# Varying an antibody Fv against a DUF3253 protein

The target is a DUF3253 domain-containing protein from Alphaproteobacteria.

Target sequence: MSETIEDLVFRLASERGLGKTICPTEAAKAAAEQRGEEDWHGRLSDVRAAAVRLARRGKLAVYRKGKPVDPNNFKGIYRIGLPAPDAADETEPEAEAVITDAERSDGGDD

Starting Fv, with its heavy (H:) and light (L:) chains each numbered sequentially: VH: QVQLQESGPGLVKPSQTLSLTCSFSGFSFSTSGTGIGWIRQPSGKGLEWLAHIFYDDEKDYNPSLKSRLTISKDTSKNQVSLKITSVTAADTAVYFCARIAGGLLRLPSWGQGTLVTVSS VL: DIQMTQSTSSLSASVGDRVTITCRASQSILKSLNWYQQKPGKAVKLLIYWASILQSGVPSRFSGSGSGTDYTLTISSLQQEDFATYFCQQVLSVPWTFGQGTKLEIK

Predicted complex (target, then binder):
């Protein structure tokens, strides 16, 4: 059985569970391990491409600062997880709320 | 509110091309995970997924019919079309279109269906 | 291809009964399973998605459970309007496949 990076990313996020996320680094390390590779850094771009493809299909979502983002247009640090269950609000990213370093407990709900 | 309506020819002769149109309203075809799928149901039988198209024009086809199917969208008209070539009596069914929702894949909105009969 | 099997094609029950409908996948589908209700002359309705999440507007007497290959739909107290055909669908991989359906009939 050959597991693609897309299947691996989906499995890891699904195992983590609804309401939680994985980081790209842990997925890249798992992908490299399955392939006998010492250096996982080269897999980060493959993981990103897989996460984007999965999010375009609604299987996963890309998160920044705890909020889902448009998988076709995001930059910077991200996490990967199952989409939030919401009957009316599919995968459309919410407007980014400002989170200040002043430790807002709701994170600006961004 | 989301509405979907199938339209089709009703009766098609064997070997011809069946053309179906799904007209929709009440949602944006620009949201990640959003799409339209086609499902059919022969009389007294189960449901068979045929094809779907997502907002970004990515498409998937049922491998058992892949060579006969073409799905396309016209977002300016809020329509998705399905063509099935070389039809036979086995293609007689009620044809549904349904909205694909992202955020955990599901089909929350279905049209009422349109009957297509393949007969001489 | 992932096959979906609903071992019971027809079920008879009375209003007020607790009803359980089962669905089995030929391989693990990671809870990527939806339940639908079909009545003659009406649009198909989504009831449950992701194995256990209730679709907005669906009565709370409907619930879903399961993981791996085995999934169930439960109606906790059957109502007159619940007589219909119920089918499951996996959305893990293309081709998306449906169970053959379970027709729920009045006893």
């Amino acid at each position: 059985m050959s597991e693609t990076i897309e299947d691996l990313v989906f499995r890891l996020a699904s195992e983590r569970g609804l309401g939680k996320t994985i980081c790209p680094t842990e997925a890249a390390k798992a992908a490299a391990e399955q392939r006998g590779e010492e250096d996982w850094h080269g897999r980060l771009s493959d993981v990103r491409a897989a996460a984007v493809r999965l999010a375009r299909r609604g299987k996963l979502a890309v998160y920044r600062k705890g909020k889902p983002v448009d998988p076709n247009n995001f930059k910077g640090i991200y996490r990967i997880g199952l989409p939030a269950p919401d009957a009316a609000d599919e995968t459309e990213p919410e407007a980014e709320a400002v989170i200040t370093d002043a430790e807002r407990s709701d994170g600006g709900d961004d | 509110q989301v509405q979907l309506q199938e339209s089709g020819p009703g009766l098609v002769k064997p070997s011809q091309t069946l053309s179906l149109t799904c007209s929709f309203s009440g949602f944006s075809f620009s949201t990640s995970g959003t799409g339209i799928g086609w499902i059919r149901q022969p009389s007294g039988k189960g449901l068979e997924w045929l094809a779907h198209i997502f907002y970004d024009d990515e498409k998937d086809y049922n491998p058992s019919l892949k060579s006969r199917l073409t799905i396309s969208k016209d977002t300016s008209k809020n329509q998705v079309s399905l063509k099935i070539t070389s039809v036979t009596a086995a293609d007689t069914a009620v044809y549904f279109c349904a909205r694909i929702a992202g955020g955990l894949l599901r089909l929350p909105s279905w049209g009422q269906g349109t009957l297509v009969t393949v007969s001489s | 291809d992932i096959q979906m099997t609903q071992s019971t094609s027809s079920l008879s029950a009375s209003v007020g009964d607790r009803v359980t409908i089962t669905c089995r996948a030929s391989q693990s589908i990671l809870k990527s399973l939806n339940w639908y209700q079909q009545k003659p002359g009406k649009a198909v309705k989504l009831l449950i998605y992701w194995a256990s999440i209730l679709q907005s507007g669906v009565p709370s007497r409907f619930s879903g459970s399961g993981s791996g290959t085995d999934y169930t739909l439960t109606i906790s107290s059957l109502q007159q309007e619940d007589f219909a055909t119920y089918f499951c669908q996996q959305v893990l991989s293309v081709p998306w496949t449906f169970g053959q359906g379970t027709k729920l009939e009045i006893k």

Every structure and effect on binding here is computed rather than measured, and reflects how a structure prediction model judges the interface.

## Design 1: L:I53E + L:V94D

With L:I53E + L:V94D, predicted affinity falls. L:Ile53 in CDR-L2 rests against target Pro85, while L:Val94 in CDR-L3 has no stable contact. The variant cannot be placed reliably on the target. A carboxylate is probably a poor partner for the nonpolar proline ring, but either change could be responsible. The starting Fv remains the baseline.

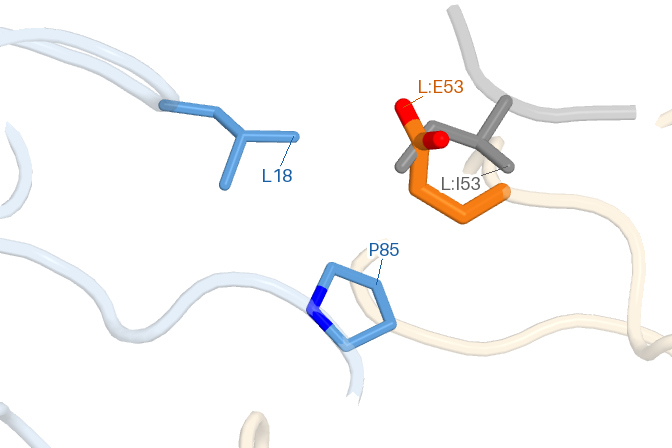
L:I53E beside target Leu18 and Pro85, with the old side chain gray, the new one orange and target residues blue. Each close-up shows one of several predicted models, with close polar atoms joined by dashes; the discussion ignores those that don't recur across predictions.

## Design 2: H:D60L + L:L92I

The pair H:D60L + L:L92I is predicted to be damaging. In the baseline, H:Asp60 in CDR-H2 forms a salt bridge with target Arg57. L:Leu92 in CDR-L3 lies against target Phe10, and its backbone hydrogen-bonds to Lys59. Leucine cannot keep the salt bridge, and isoleucine may fit Phe10 differently, but the variant's binding mode is uncertain and the effects cannot be separated. Neither change is kept.

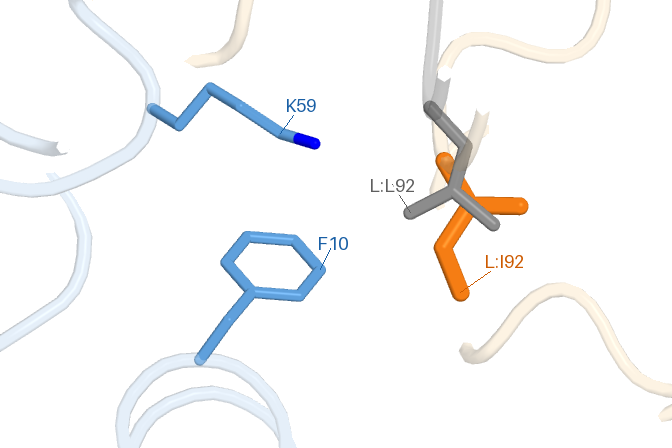
L:L92I with target Phe10 and Lys59.

## Design 3: H:L104I

H:L104I leaves predicted affinity about the same. H:Leu104 in CDR-H3 contacts target Pro83, and isoleucine reaches Leu18 as well. The Fv shifts, pairing H:Arg99 with target Asp89, but H:Leu105 leaves target Gly58 and L:Leu92 loses its hydrogen bond. Gains and losses appear to cancel, and the baseline stands.

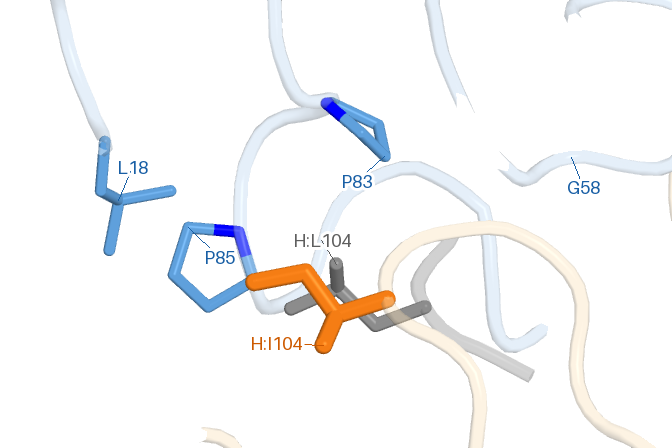
H:L104I among target Leu18, Gly58, Pro83 and Pro85.

## Design 4: H:R99W + H:L104I

Predicted affinity decreases with H:R99W + H:L104I, and no dependable complex emerges. Since H:L104I alone is tolerated, the tryptophan is the likely cause. H:Arg99 in CDR-H3 has no consistent partner in the baseline, but tryptophan adds bulk and rules out the salt bridge to target Asp89 seen in design 3. Both changes are dropped.

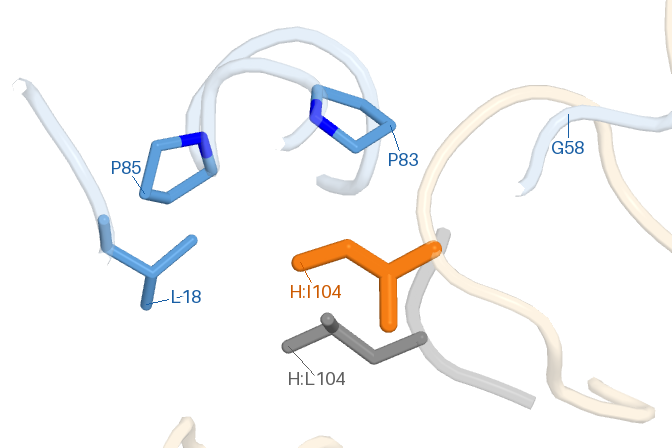
The H:L104I change of this pair, with target Leu18, Gly58, Pro83 and Pro85.

## Design 5: H:L105R

H:L105R is predicted to be damaging. H:Leu105 in CDR-H3 sits against target Gly58 and Lys59. The arginine variant has no trustworthy placement, plausibly because it brings positive charge toward target Lys59 and nearby Arg57. The baseline is unchanged.

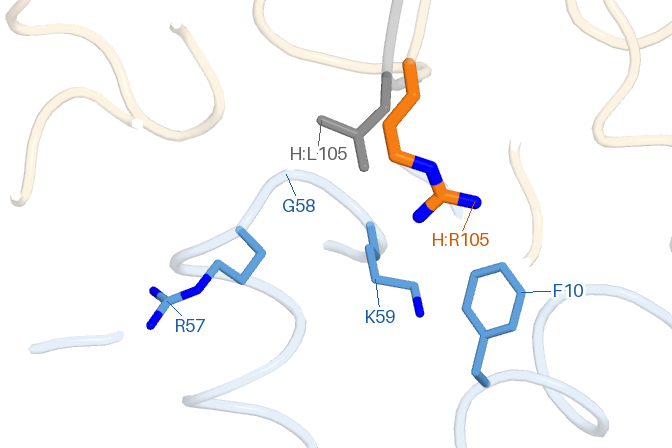
H:L105R near target Phe10, Arg57, Gly58 and Lys59.

## Design 6: H:G33K + L:S56D

With H:G33K + L:S56D, predicted affinity falls sharply. H:Gly33 in CDR-H1 makes a backbone-to-backbone hydrogen bond with target Arg56, whereas L:Ser56 in CDR-L2 only grazes target Ala87. Lysine could crowd that close approach and repel the arginine. This remains an inference, since neither change is tested alone and the new arrangement is unresolved. Both are discarded.

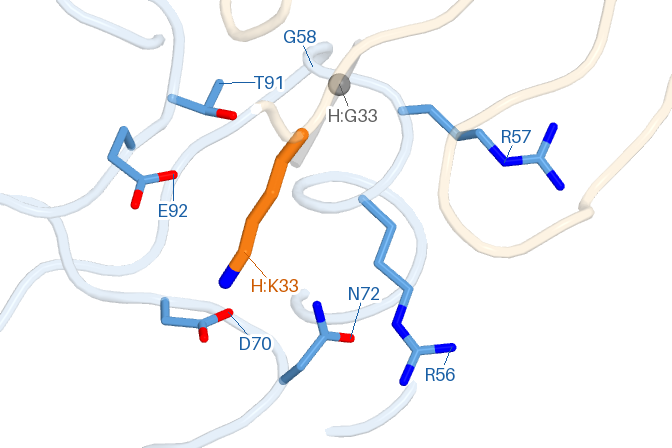
H:G33K laid onto the baseline pose, near target Arg56, Arg57 and Gly58.

## Design 7: H:S32G

H:S32G is predicted to be tolerated, with no clear gain. H:Ser32 in CDR-H1 brushes target Ala55, Arg56, Asp70, Pro71 and Asn72. Glycine retains only a faint touch on Arg56, while H:Asp56 gains packing against that same residue. The serine side chain seems to contribute little, and the baseline stays.

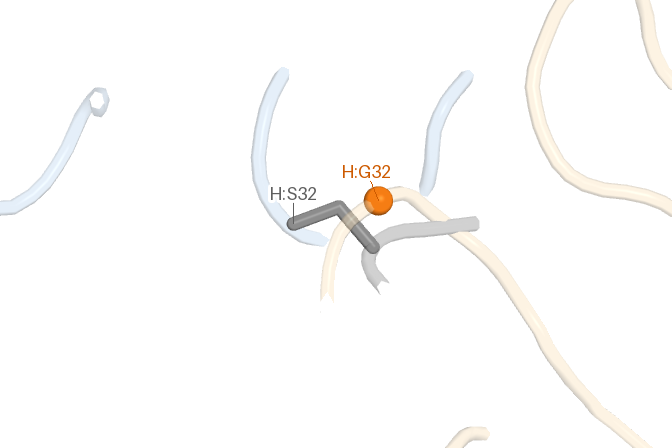
H:S32G with the old binder laid onto the new pose and no target residue close enough to draw.

## Design 8: H:T31H

Predicted affinity holds steady with H:T31H. H:Thr31 in CDR-H1 lies against target Thr91 and Glu92, whereas histidine just reaches Pro93. As the Fv moves, H:Ser32 settles against target Arg56 and H:Leu105 parts from target Gly58. The threonine's contacts look replaceable, but the change is not adopted.

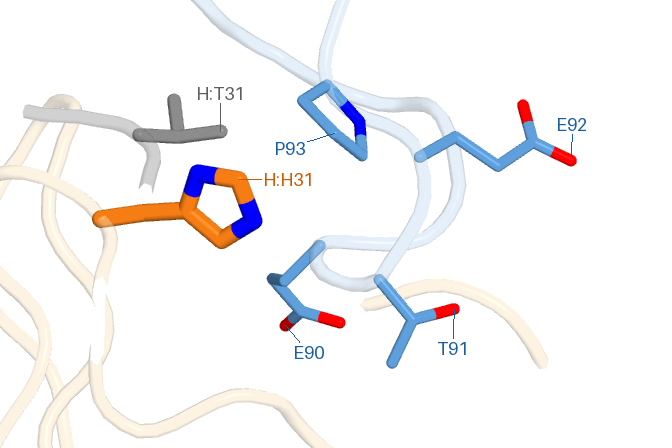
H:T31H alongside target Glu90, Thr91, Glu92 and Pro93.

## Design 9: L:S32V

L:S32V makes little difference to predicted affinity. L:Ser32 in CDR-L1 skims target Phe10, and valine has no lasting contact. The Fv repositions, so that H:Arg99 pairs with target Asp89 and framework L:Tyr49 hydrogen-bonds to the backbone of target Pro85, while H:Leu105 loses target Gly58. The baseline keeps its serine.

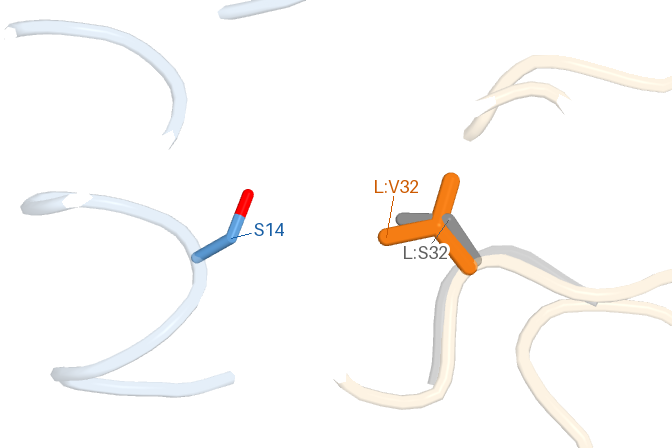
L:S32V near target Ser14, with the old binder laid onto the new pose.

## Design 10: L:S32Y

With L:S32Y, predicted affinity decreases. Where serine lightly touches target Phe10, tyrosine leaves the binding mode undetermined. Given that valine is tolerated, the position may have room for a small side chain but not an aromatic ring. The change is set aside.

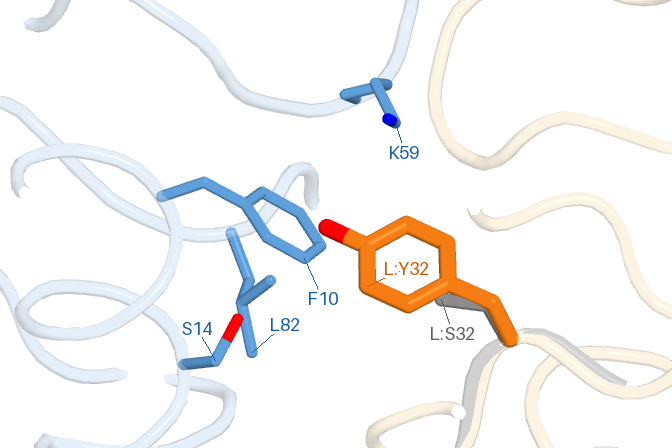
L:S32Y laid onto the baseline pose, with target Phe10, Ser14, Lys59 and Leu82.

## Design 11: L:I53W

L:I53W is predicted to be damaging. Isoleucine's contact with target Pro85 gives way to a complex too uncertain to interpret. Together with design 1, this suggests that the site suits a nonpolar side chain of moderate size. L:Ile53 stays.

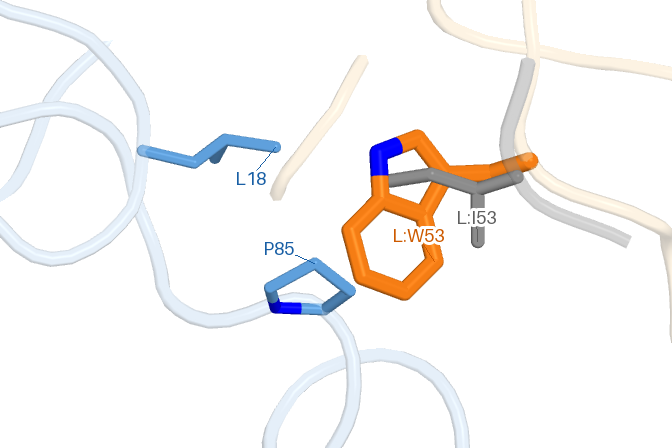
L:I53W next to target Leu18 and Pro85.

## Design 12: H:S32I

Predicted affinity rises with H:S32I. Serine's glancing contacts become packing against target Arg56 and Pro71. The Fv shifts, letting H:Tyr55 hydrogen-bond to the target Arg56 backbone and H:Arg99 pair with target Asp89. Meanwhile, H:Gly33 loses its hydrogen bond and H:Leu105 leaves target Gly58.

An arginine's hydrocarbon stem and a proline ring both offer nonpolar surface, which isoleucine probably covers better than serine or glycine can. This design becomes the baseline.

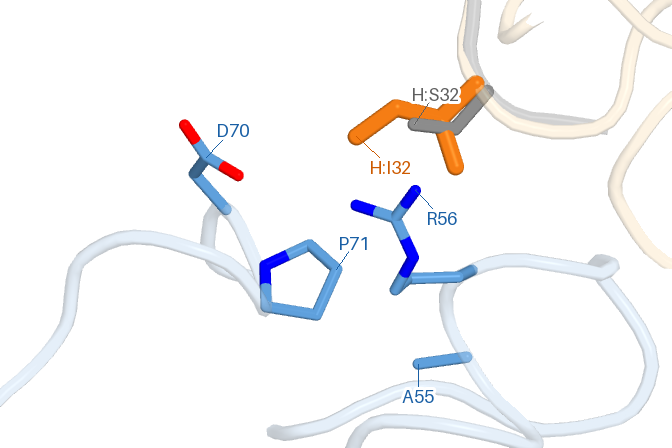
H:S32I with target Ala55, Arg56, Asp70 and Pro71, the old binder laid onto the new pose.

## Design 13: H:L104F

On adding H:L104F, predicted affinity increases greatly. In the current baseline, leucine contacts target Leu18, Pro83 and Pro85. Phenylalanine lies against Leu18, Leu82 and Pro83, and its backbone hydrogen-bonds to that of target Gly58. The Fv moves again: H:Gly33 regains its bond to target Arg56 as H:Tyr55 loses its own, and H:Val2 and H:Thr31 meet target Thr91 and Glu90, respectively.

The broad ring seems to fill this hydrophobic patch better than leucine or isoleucine. H:L104F joins H:S32I in the baseline.

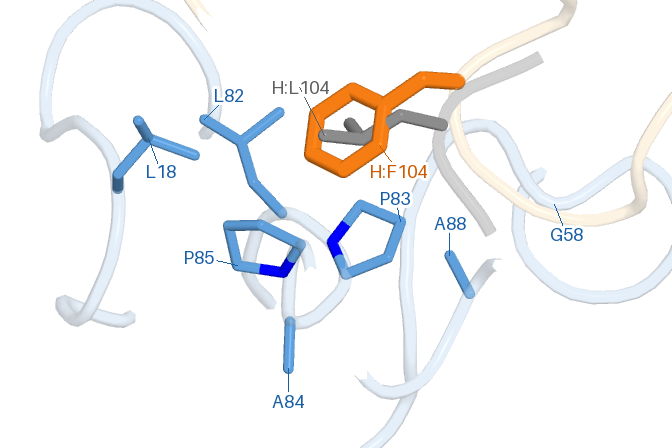
H:L104F amid target residues including Leu18, Gly58, Leu82 and Pro83.

## Design 14: L:L30Q

L:L30Q is predicted to be tolerated, without improvement. At this CDR-L1 position, leucine and glutamine both rest against target Phe10 and Arg11, so glutamine's methylene groups may supply enough packing. The recently gained contacts of H:Val2 and H:Thr31 disappear at no evident cost. Leucine is retained.

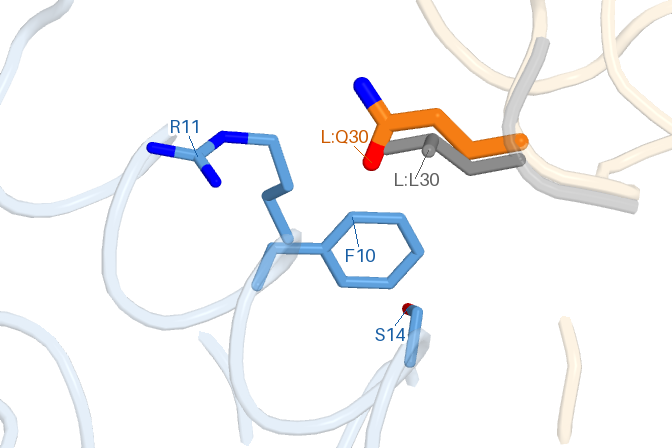
L:L30Q beside target Phe10, Arg11 and Ser14.

## Design 15: H:L105Q + H:P108D

The CDR-H3 pair H:L105Q + H:P108D is predicted to be advantageous. H:Gln105 preserves leucine's contact with target Lys59 and adds a hydrogen bond to the backbone of target Arg57. Neither H:Pro108 nor H:Asp108 engages the target consistently, and H:Val2 loses touch with target Thr91.

A neutral amide can hydrogen-bond in this basic region without the repulsion that arginine may suffer in design 5. That could explain the gain, although an indirect effect of H:P108D on the loop cannot be excluded. Both changes enter the baseline.

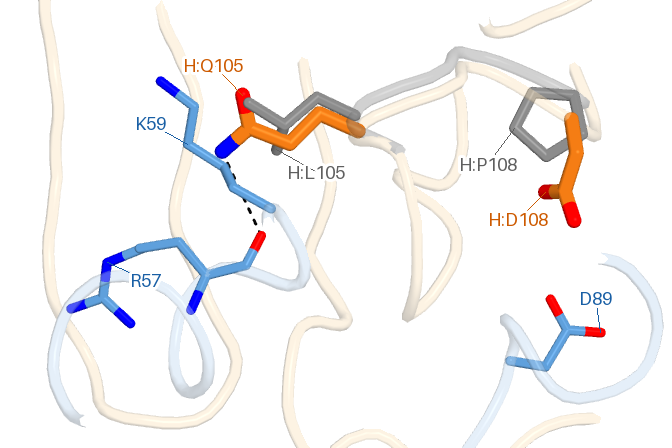
H:L105Q + H:P108D with target Arg57, Lys59 and Asp89.

## Design 16: H:Y55W

Predicted affinity is essentially unchanged by H:Y55W. H:Tyr55 in CDR-H2 makes only marginal contact with target Arg56, Arg57 and Asn72. Tryptophan presses against Arg56 and hydrogen-bonds to its backbone, and H:Asp56 also gains packing there. The contacts do not explain why no benefit follows. Tyrosine stays.

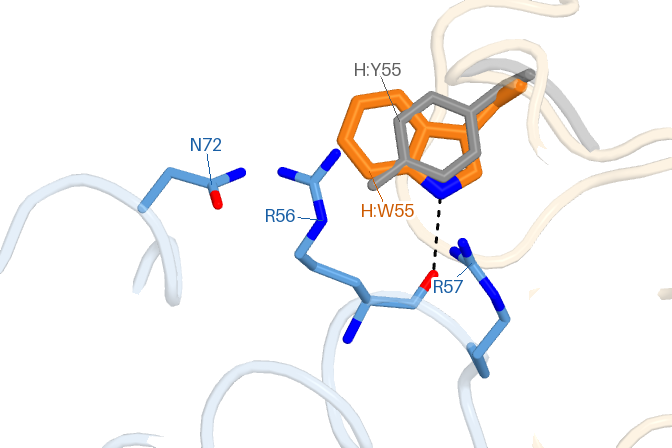
H:Y55W near target Arg56, Arg57 and Asn72.

## The final design and what the target favors

Design 15 is the best overall. It carries H:S32I + H:L104F + H:L105Q + H:P108D, with a confidently modelled interface and predicted affinity far above that of the starting Fv.

Final sequence: VH: QVQLQESGPGLVKPSQTLSLTCSFSGFSFSTIGTGIGWIRQPSGKGLEWLAHIFYDDEKDYNPSLKSRLTISKDTSKNQVSLKITSVTAADTAVYFCARIAGGFQRLDSWGQGTLVTVSS VL: DIQMTQSTSSLSASVGDRVTITCRASQSILKSLNWYQQKPGKAVKLLIYWASILQSGVPSRFSGSGSGTDYTLTISSLQQEDFATYFCQQVLSVPWTFGQGTKLEIK

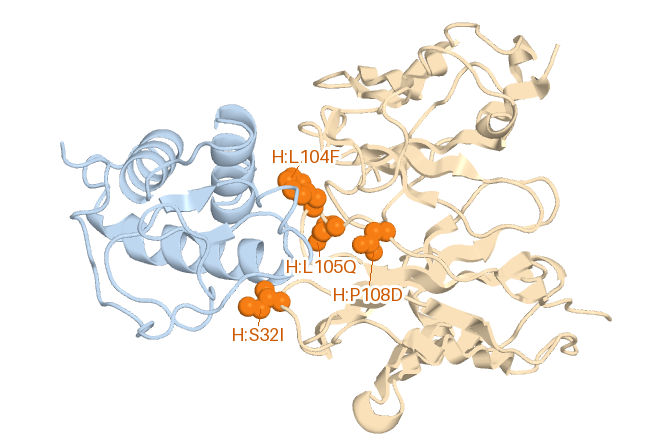
The final complex, with the target pale blue, the binder pale orange and side chains that differ from the start as orange spheres.

The predictions favor well-fitted hydrophobic side chains at two sites. The clearest is an aromatic ring, H:Phe104, against target Leu18, Leu82 and Pro83, with L:Trp50 sharing that patch and L:Ile53 extending it to Pro85. The other is the branched H:Ile32 against target Arg56, Asp70 and Pro71. Elsewhere, L:Leu92 and L:Leu30 cover target Phe10, and glutamine can stand in for L:Leu30.

Along the target's basic stretch from Arg56 to Lys59, the predictions favor acidic partners and neutral hydrogen bonds. H:Asp56 forms salt bridges with both arginines, and H:Phe54 and H:Glu58 lie against Arg57. The target backbone is held by the main chain of H:Gly33 and H:Phe104 and by the amide of H:Gln105.

The predictions argue against arginine at H:105 and large rings at L:32 or L:53. Less certainly, because the evidence comes from paired changes, they also disfavor lysine at H:33, tryptophan at H:99, glutamate at L:53 and loss of the acid at H:60. Extra contacts alone do not ensure higher predicted affinity, so size and charge are best matched to each site.